The target was subunit E of a bacterial NADH dehydrogenase, or possibly one domain of it.

Target sequence: MSDIKLACDVAEQIKTICDKHGNNPGELINILHEAQHLQGYLPEEIQRIIASKLGIPVSKVYGVVTFYTFFTMTPKGKHPISVCMGTACYVRGSEKLLEEFKRVLGIEVGETTPDGKFSLDCLRCVGACGLAPVVMIGEKVYGRLQPVDVKKIIEDLE

Starting design, a 74-residue minibinder: SARPRRMVEEKLELMRDLMEMGAFKSEEEFERHYRLFAENTARRGESEEEREEMMRMFRENKERMRRLYRRLQQ

The two are predicted to dock like this:
Amino acid sequence: MSDIKLACDVAEQIKTICDKHGNNPGELINILHEAQHLQGYLPEEIQRIIASKLGIPVSKVYGVVTFYTFFTMTPKGKHPISVCMGTACYVRGSEKLLEEFKRVLGIEVGETTPDGKFSLDCLRCVGACGLAPVVMIGEKVYGRLQPVDVKKIIEDLE
Amino acid sequence: SARPRRMVEEKLELMRDLMEMGAFKSEEEFERHYRLFAENTARRGESEEEREEMMRMFRENKERMRRLYRRLQQ
């Protein structure tokens, strides 16, 4: 029952995203991506707004959010880590890089460490293919990372 | 046990909902997401036998779901 109430302007931004997509249920996955990009996660209140705008039951929105691993209902950690899984990054080893982050942090994609310091997710290609594989942590972009670099980065931010 | 069947049936229902909403713009997109559904659901199997059973159920339902997708495009 401890749902987080959204700031008024966030709720309006979510509605604007839905309007931009014509309030079309067929755009649900795309709308959820944009909403998660804006808020960092998809709490039940955001899901209810999207369901209302699209004219579909919130249970269908919840089913999508909990099925696809790139969506999360968990708030971001203090240092949110986003591993690019776009085509260029994937072919240059982003999958192995993601696995090393999981191992070092002890969490899966969509989770936050118990101390709240780190969260881990995936993002779509950001158009920085020359830097592949790309990881964003907070506002900082890390390019050409290798799995051996992961532990050092985490230790520097602890 | 009935758990693998129930899990597969729940995800097939979600896939059907998405198709009916128009979420997949091409047959290639339908195929990609169907494979994703099968793989992600089977990953939750507690044994190799359970995971194989789930994959088999998705394979057995694929043609029916593809026909539904094509019908919804008309």

The site on the target comprised the helical residues L28, I29, K60, G63, V64, T66 and F67, together with the loop residues N24, P25, G26, E27, I56, Y68 and T69. It thus offered aliphatic and aromatic side chains, backbone groups and charges of both signs. The starting binder met this surface with its first two helices and the loop between them.

Nothing here was measured experimentally; all structures and binding effects were computational predictions. Each candidate was made from, and compared with, the best design so far, called the incumbent. Mutations always refer to binder residues.

The first candidate carried L18F/R44S. In helix 1, L18 had packed against target V64, while R44 in helix 2 had grazed target T66. With this pair present, the binder's predicted hold loosened greatly, and the starting design remained the incumbent. No reliable binding pose emerged. A rigid ring may have been too bulky for the leucine's place, although the loss of the arginine could also have mattered.

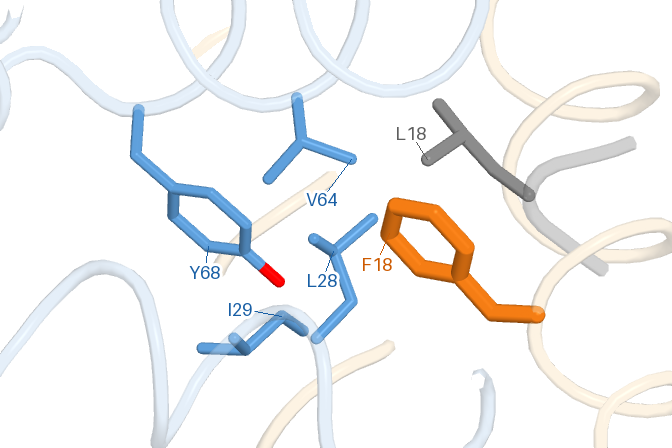
L18F beside target L28, I29, V64 and Y68, with the old side chain gray, the new one orange and the target's residues blue. Dashes in these pictures mark polar contacts in a single prediction; the discussion ignores those that don't recur across predictions.

Next came A23V/N40E. Loop residue A23 had only brushed target G26, and N40 in helix 2 had rested on target F67. When these mutations were introduced, predicted binding improved, and the candidate became the incumbent. V23 packed against target G26 and I29, E40 stayed on target F67, and binder F37 gained contact with target Y68. The branched valine plausibly filled nonpolar space beyond alanine's reach, but either mutation could have supplied the gain.

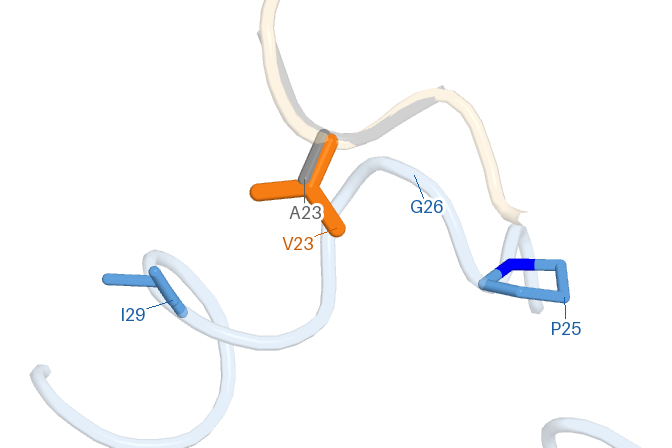
A23V with target P25, G26 and I29.

In T41L/E46L, the old T41 of helix 2 had lightly touched target F67, and loop residue E46 had made no lasting contact. Compared with the incumbent, the pair was predicted to reduce affinity, and it was dropped. Neither leucine settled against the target, so the contacts did not explain the loss.

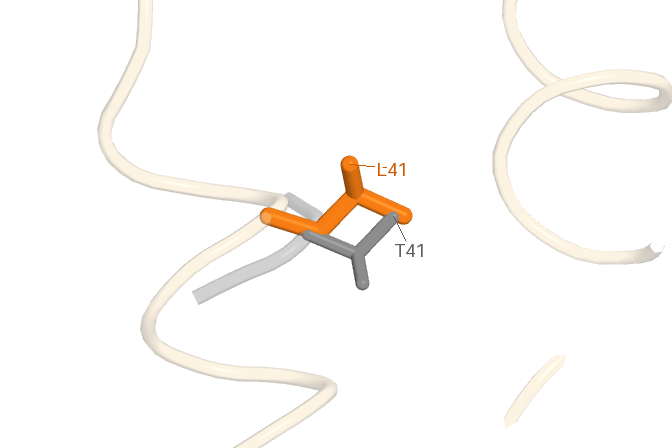
T41L, with the old binder laid onto the new pose and no target residue near enough to draw.

D17N/F37L altered both interface helices. Binder D17 had formed a salt bridge with target K60, and F37 had lain against target F67 and Y68. With both mutations in place, the modelled grip became far looser, and the incumbent stood. The binder could not be placed with confidence. Asparagine lacks the charge for a salt bridge and leucine lacks a broad aromatic face, so either change could have been costly.

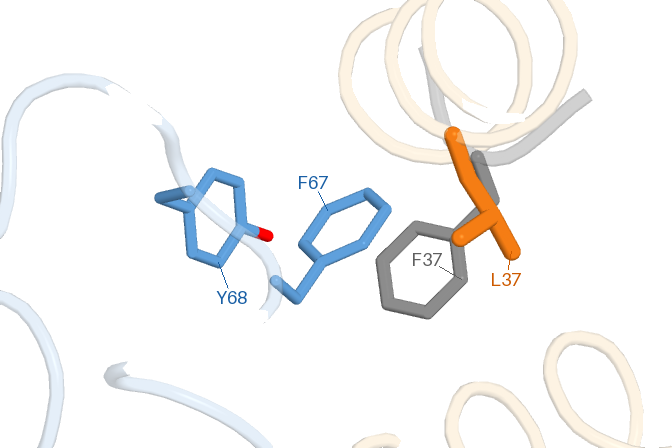
F37L with target F67 and Y68.

The candidate L14K/M21R/K25V/R44T followed. L14 had packed on target G63, and M21 on target P25 and L28, with a backbone hydrogen bond to target G26. Binder K25 had bonded to that glycine's backbone and paired with target E27, while R44 had skimmed target T66 and F67. Once this set was introduced, computed binding weakened sharply, and it was rejected. No trustworthy pose was found. Placing charges at nonpolar contacts while removing a salt bridge was a likely cause.

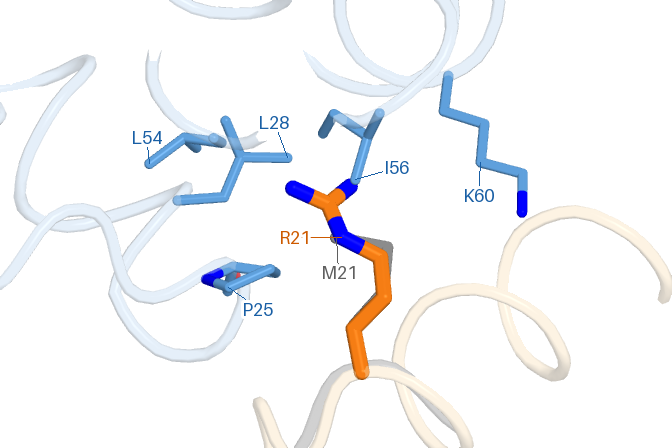
M21R, laid onto the earlier design's pose, with target P25, L28, L54, I56 and K60.

F37I/R43F changed helix 2, where F37 had contacted target F67 and Y68, and R43 had just reached target T69. Relative to the incumbent, it was predicted to lower affinity and was not kept. I37 retained only target F67, F43 packed on target M85 and R124, and binder L18 lost target V64. The new contacts outside the site apparently did not make up for poorer packing within it.

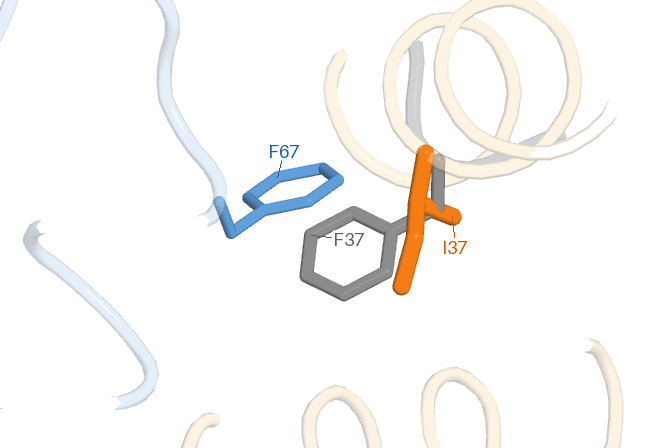
F37I near target F67, with the old binder laid onto the new pose.

L18M/M21L swapped side chains in helix 1. L18 had touched target V64, and M21 had touched target P25 and L28 while bonding to the backbone of target G26. With the swap present, the predicted hold stayed about the same, so the incumbent was retained. M18 reached target I29, V64 and Y68, and L21 met target P25 and I56 with the backbone bond intact, but binder F37 lost target Y68. Both positions seemed to tolerate nonpolar side chains of similar size.

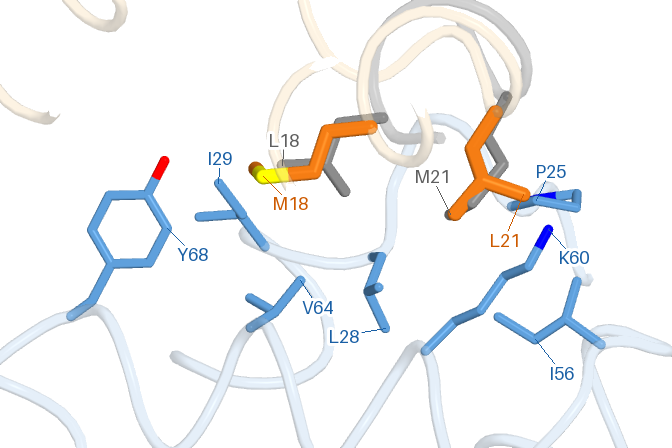
L18M and M21L among target P25, L28, I29, I56, K60, V64 and Y68.

In S26T/R43K/R44K/N61E, loop residue S26 and helix 3 residue N61 had lacked stable target contacts. R43 had brushed target T69, and R44 target T66 and F67. When these mutations entered the binder, predicted binding improved, making this the new incumbent. None of the new side chains engaged the target steadily, which left the gain unexplained.

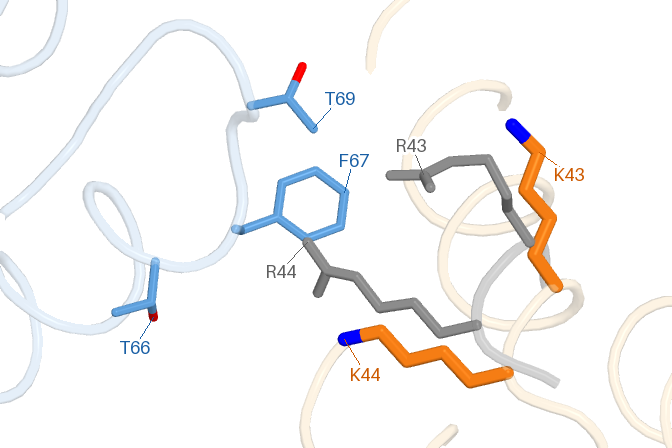
R43K and R44K with target T66, F67 and T69.

G22L/F37Y replaced a loop glycine that had grazed target G26 and the ring that had rested on target F67 and Y68. Against the incumbent, it was predicted to reduce affinity greatly and was discarded. Its placement was uncertain. Glycine permits backbone shapes that leucine disfavors, and tyrosine adds a hydroxyl that needs room and a partner, so either might have disturbed the fit.

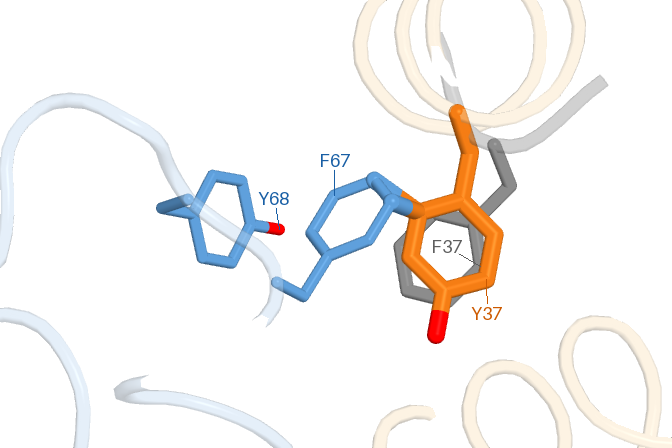
F37Y with target F67 and Y68.

R35Q/Y69W involved binder residues in helices 2 and 3, neither of which had held a steady target contact. With these mutations present, the computed hold was essentially unchanged, and the incumbent stayed. Binder Q35 and W69 also remained out of regular contact, probably the reason they mattered so little.

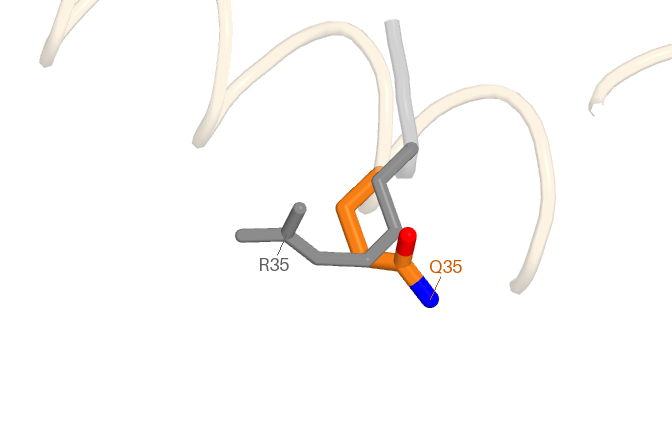
R35Q, with no target residue close enough to draw.

The next candidate was L18Y/L36I. L18 had leaned on target V64, and L36 in helix 2 on target F67 and Y68. When the pair was introduced, predicted binding became much weaker, and it was set aside. No convincing complex was obtained. As with L18F, a ring at position 18 may have crowded the interface, though isoleucine's branching near the backbone could also have upset helix 2.

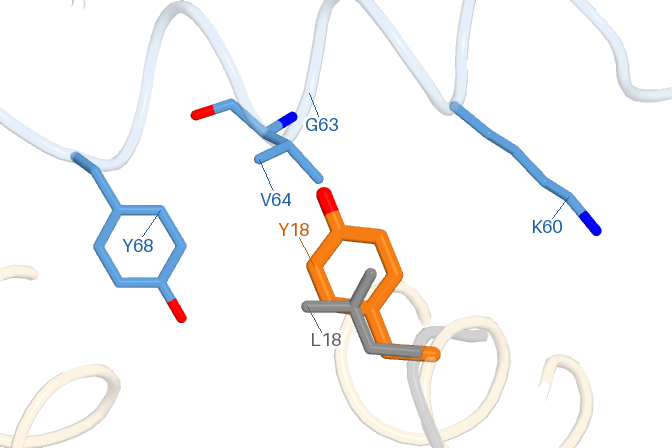
L18Y with target K60, G63, V64 and Y68.

In F37M/E40Q, both old residues had packed against target F67, and F37 against target Y68 as well. Compared with the incumbent, this candidate was predicted to lose much affinity and was not adopted. M37 kept target F67 but not Y68, and Q40 only skimmed target F67 and T69. Thinner packing around the target's aromatic pair was the likely cost, perhaps compounded by the lost charge.

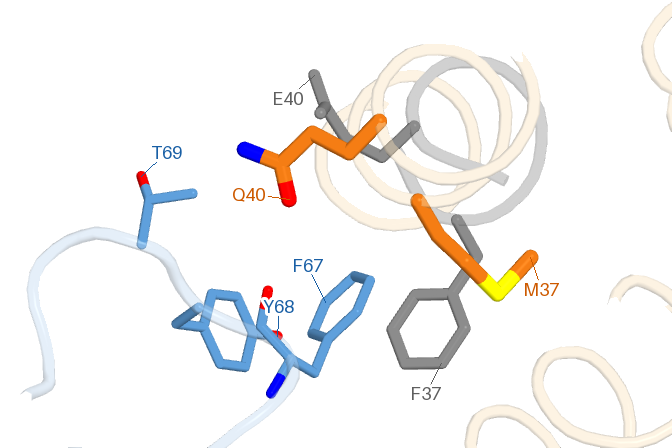
F37M and E40Q with target F67, Y68 and T69.

K11H/D17E/L36K/F37A came next. K11 in helix 1 had lain on target F67, D17 had paired with target K60, and L36 and F37 had both covered target F67 and Y68. With this set in place, the predicted hold slackened severely, leaving the incumbent unchanged. No pose could be trusted. A charge and a small methyl group were probably poor cover for the target's rings, and the longer glutamate may have shifted the salt bridge.

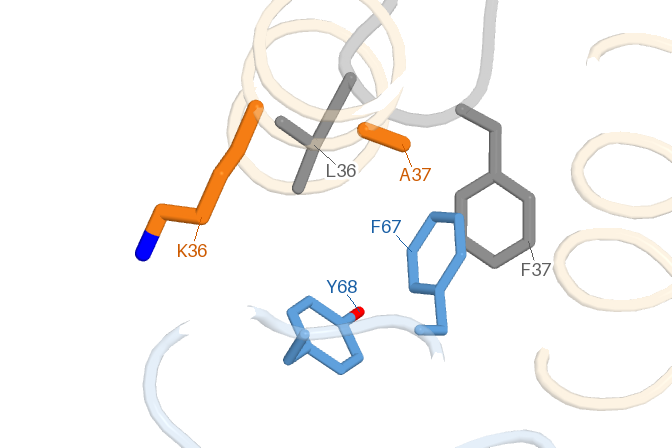
L36K and F37A with target F67 and Y68.

K11A/T41L changed residues near target F67, which K11 had packed against and T41 had barely reached. When these mutations were introduced, computed binding improved, and the candidate became the incumbent. A11 still packed on that ring, and L41 only grazed it. Binder L14 gained target V64, while E40 gained target Y68 and a hydrogen bond to the backbone of target T69. Meanwhile, L18 lost target V64, and binder H33 lost its packing and hydrogen bond with target Y68. The benefit may have come from this reseating. T41L had earlier appeared in a losing pair, but neither mutation was tested alone.

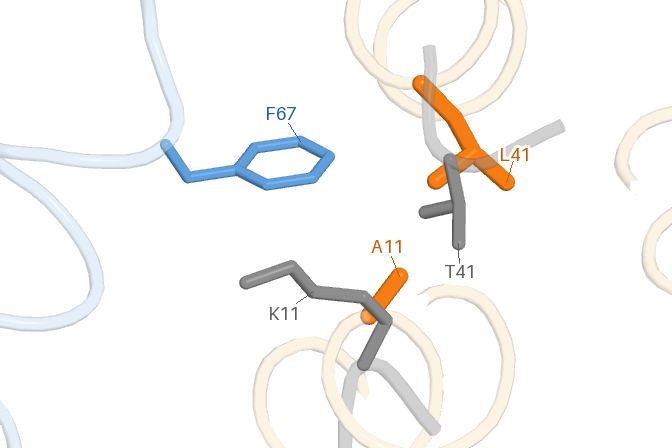
K11A and T41L with target F67.

K25M/K44E replaced two binder lysines. K25 had bonded to the backbone of target G26 and formed a salt bridge with target E27. In the current incumbent, K44 had packed on target F67 and bonded to its backbone. Relative to that design, the pair was predicted to cut affinity steeply and was rejected. The bound arrangement was unresolved. Neither new side chain could donate lysine's hydrogen bonds, which plausibly loosened both ends of the interface.

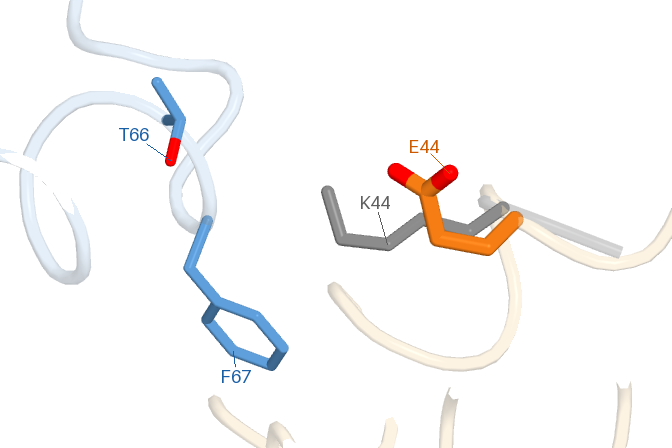
K44E, laid onto the earlier design's pose, with target T66 and F67.

In F37L/E40H, both old residues had contacted target F67 and Y68, and E40 had also bonded to the backbone and side chain of target T69. With these mutations present, the modelled hold loosened greatly, and the incumbent remained. L37 touched only target F67, and H40 packed on target T69 without those bonds. Binder H33 regained target Y68, but K43 lost a hydrogen bond to target T69 and K44 let go of target F67. The polar network along helix 2 appeared to have come apart.

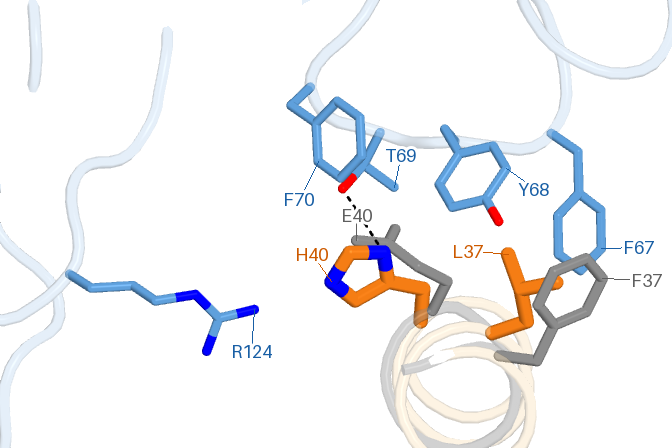
F37L and E40H with target F67, Y68, T69, F70 and R124, the old binder laid onto the new pose.

Another candidate carried G22Q/K25L/L41R/K44L. G22 had brushed target G26, and L41 target F67. K25 had engaged target G26 and E27, and K44 had packed on and bonded to target F67. Once these changes were made, predicted binding weakened drastically, and they were not carried forward. There was no dependable pose. Losing the lysines' polar contacts was again a plausible cause, though the other mutations could have contributed.

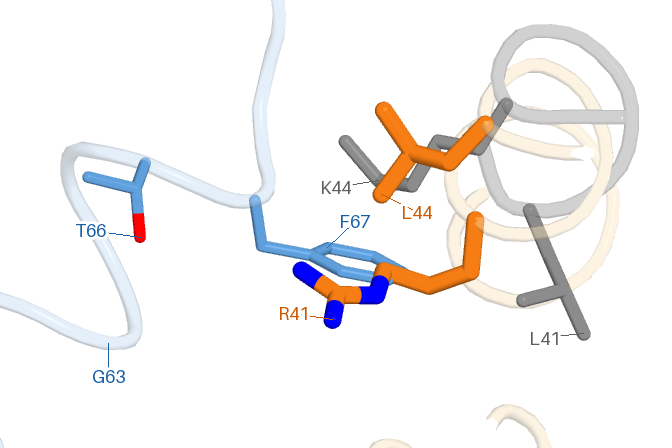
L41R and K44L, laid onto the earlier design's pose, with target G63, T66 and F67.

L14Y/K44L replaced a leucine nestled against target G63, V64 and F67, and the lysine bonded to the backbone of target F67. Compared with the incumbent, it was predicted to reduce affinity by a wide margin and was dropped. The binder found no well-defined position. Tyrosine may have been too large to sit so close to the target helix, and L44 could not supply the side-chain hydrogen bond.

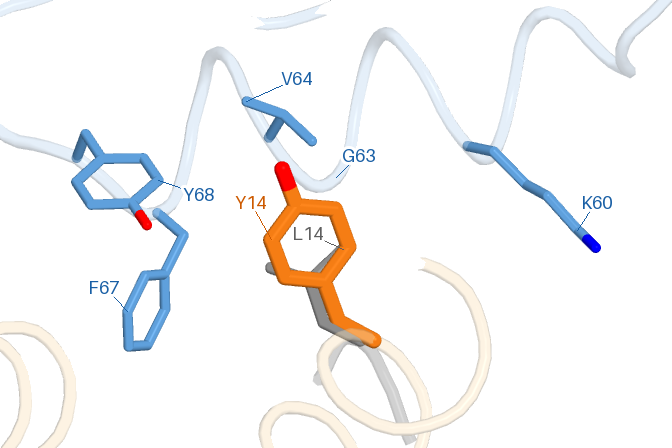
L14Y, laid onto the earlier design's pose, with target K60, G63, V64, F67 and Y68.

The best design overall therefore carried K11A/A23V/S26T/N40E/T41L/R43K/R44K/N61E. It was predicted to bind far better than the starting design, and its interface was modelled with confidence.

Final sequence: SARPRRMVEEALELMRDLMEMGVFKTEEEFERHYRLFAEELAKKGESEEEREEMMRMFREEKERMRRLYRRLQQ

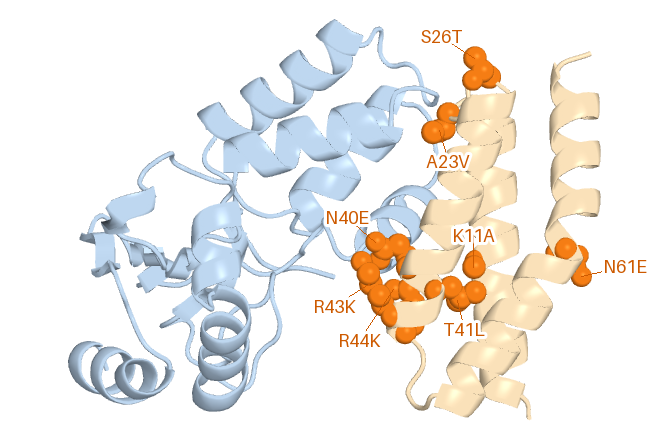
The whole final complex, with the target pale blue, the binder pale orange and the side chains that differ from the start as orange spheres.

Because mutations always came in groups, the lessons for single positions remained inferences. The predictions favored close nonpolar packing around target F67 and Y68, with phenylalanine at binder position 37 against both rings and leucine at 14 against target G63, V64 and F67. Alanine sufficed at 11. Valine at 23 suited target G26 and I29, and leucine or methionine served at binder positions 18 and 21. Around this core, the predictions favored aspartate at 17 for target K60, lysine at 25 for target G26 and E27, glutamate at 40 and lysine at 43 for target T69, and lysine at 44 for the backbone of target F67.

On the binder, the predictions argued against replacing F37, even with tyrosine, and against aromatic rings at 14 or 18, positive charges at 14, 21 or 36, and larger residues in place of G22. They also disfavored giving up the charged side chains at 17, 25, 40 and 44.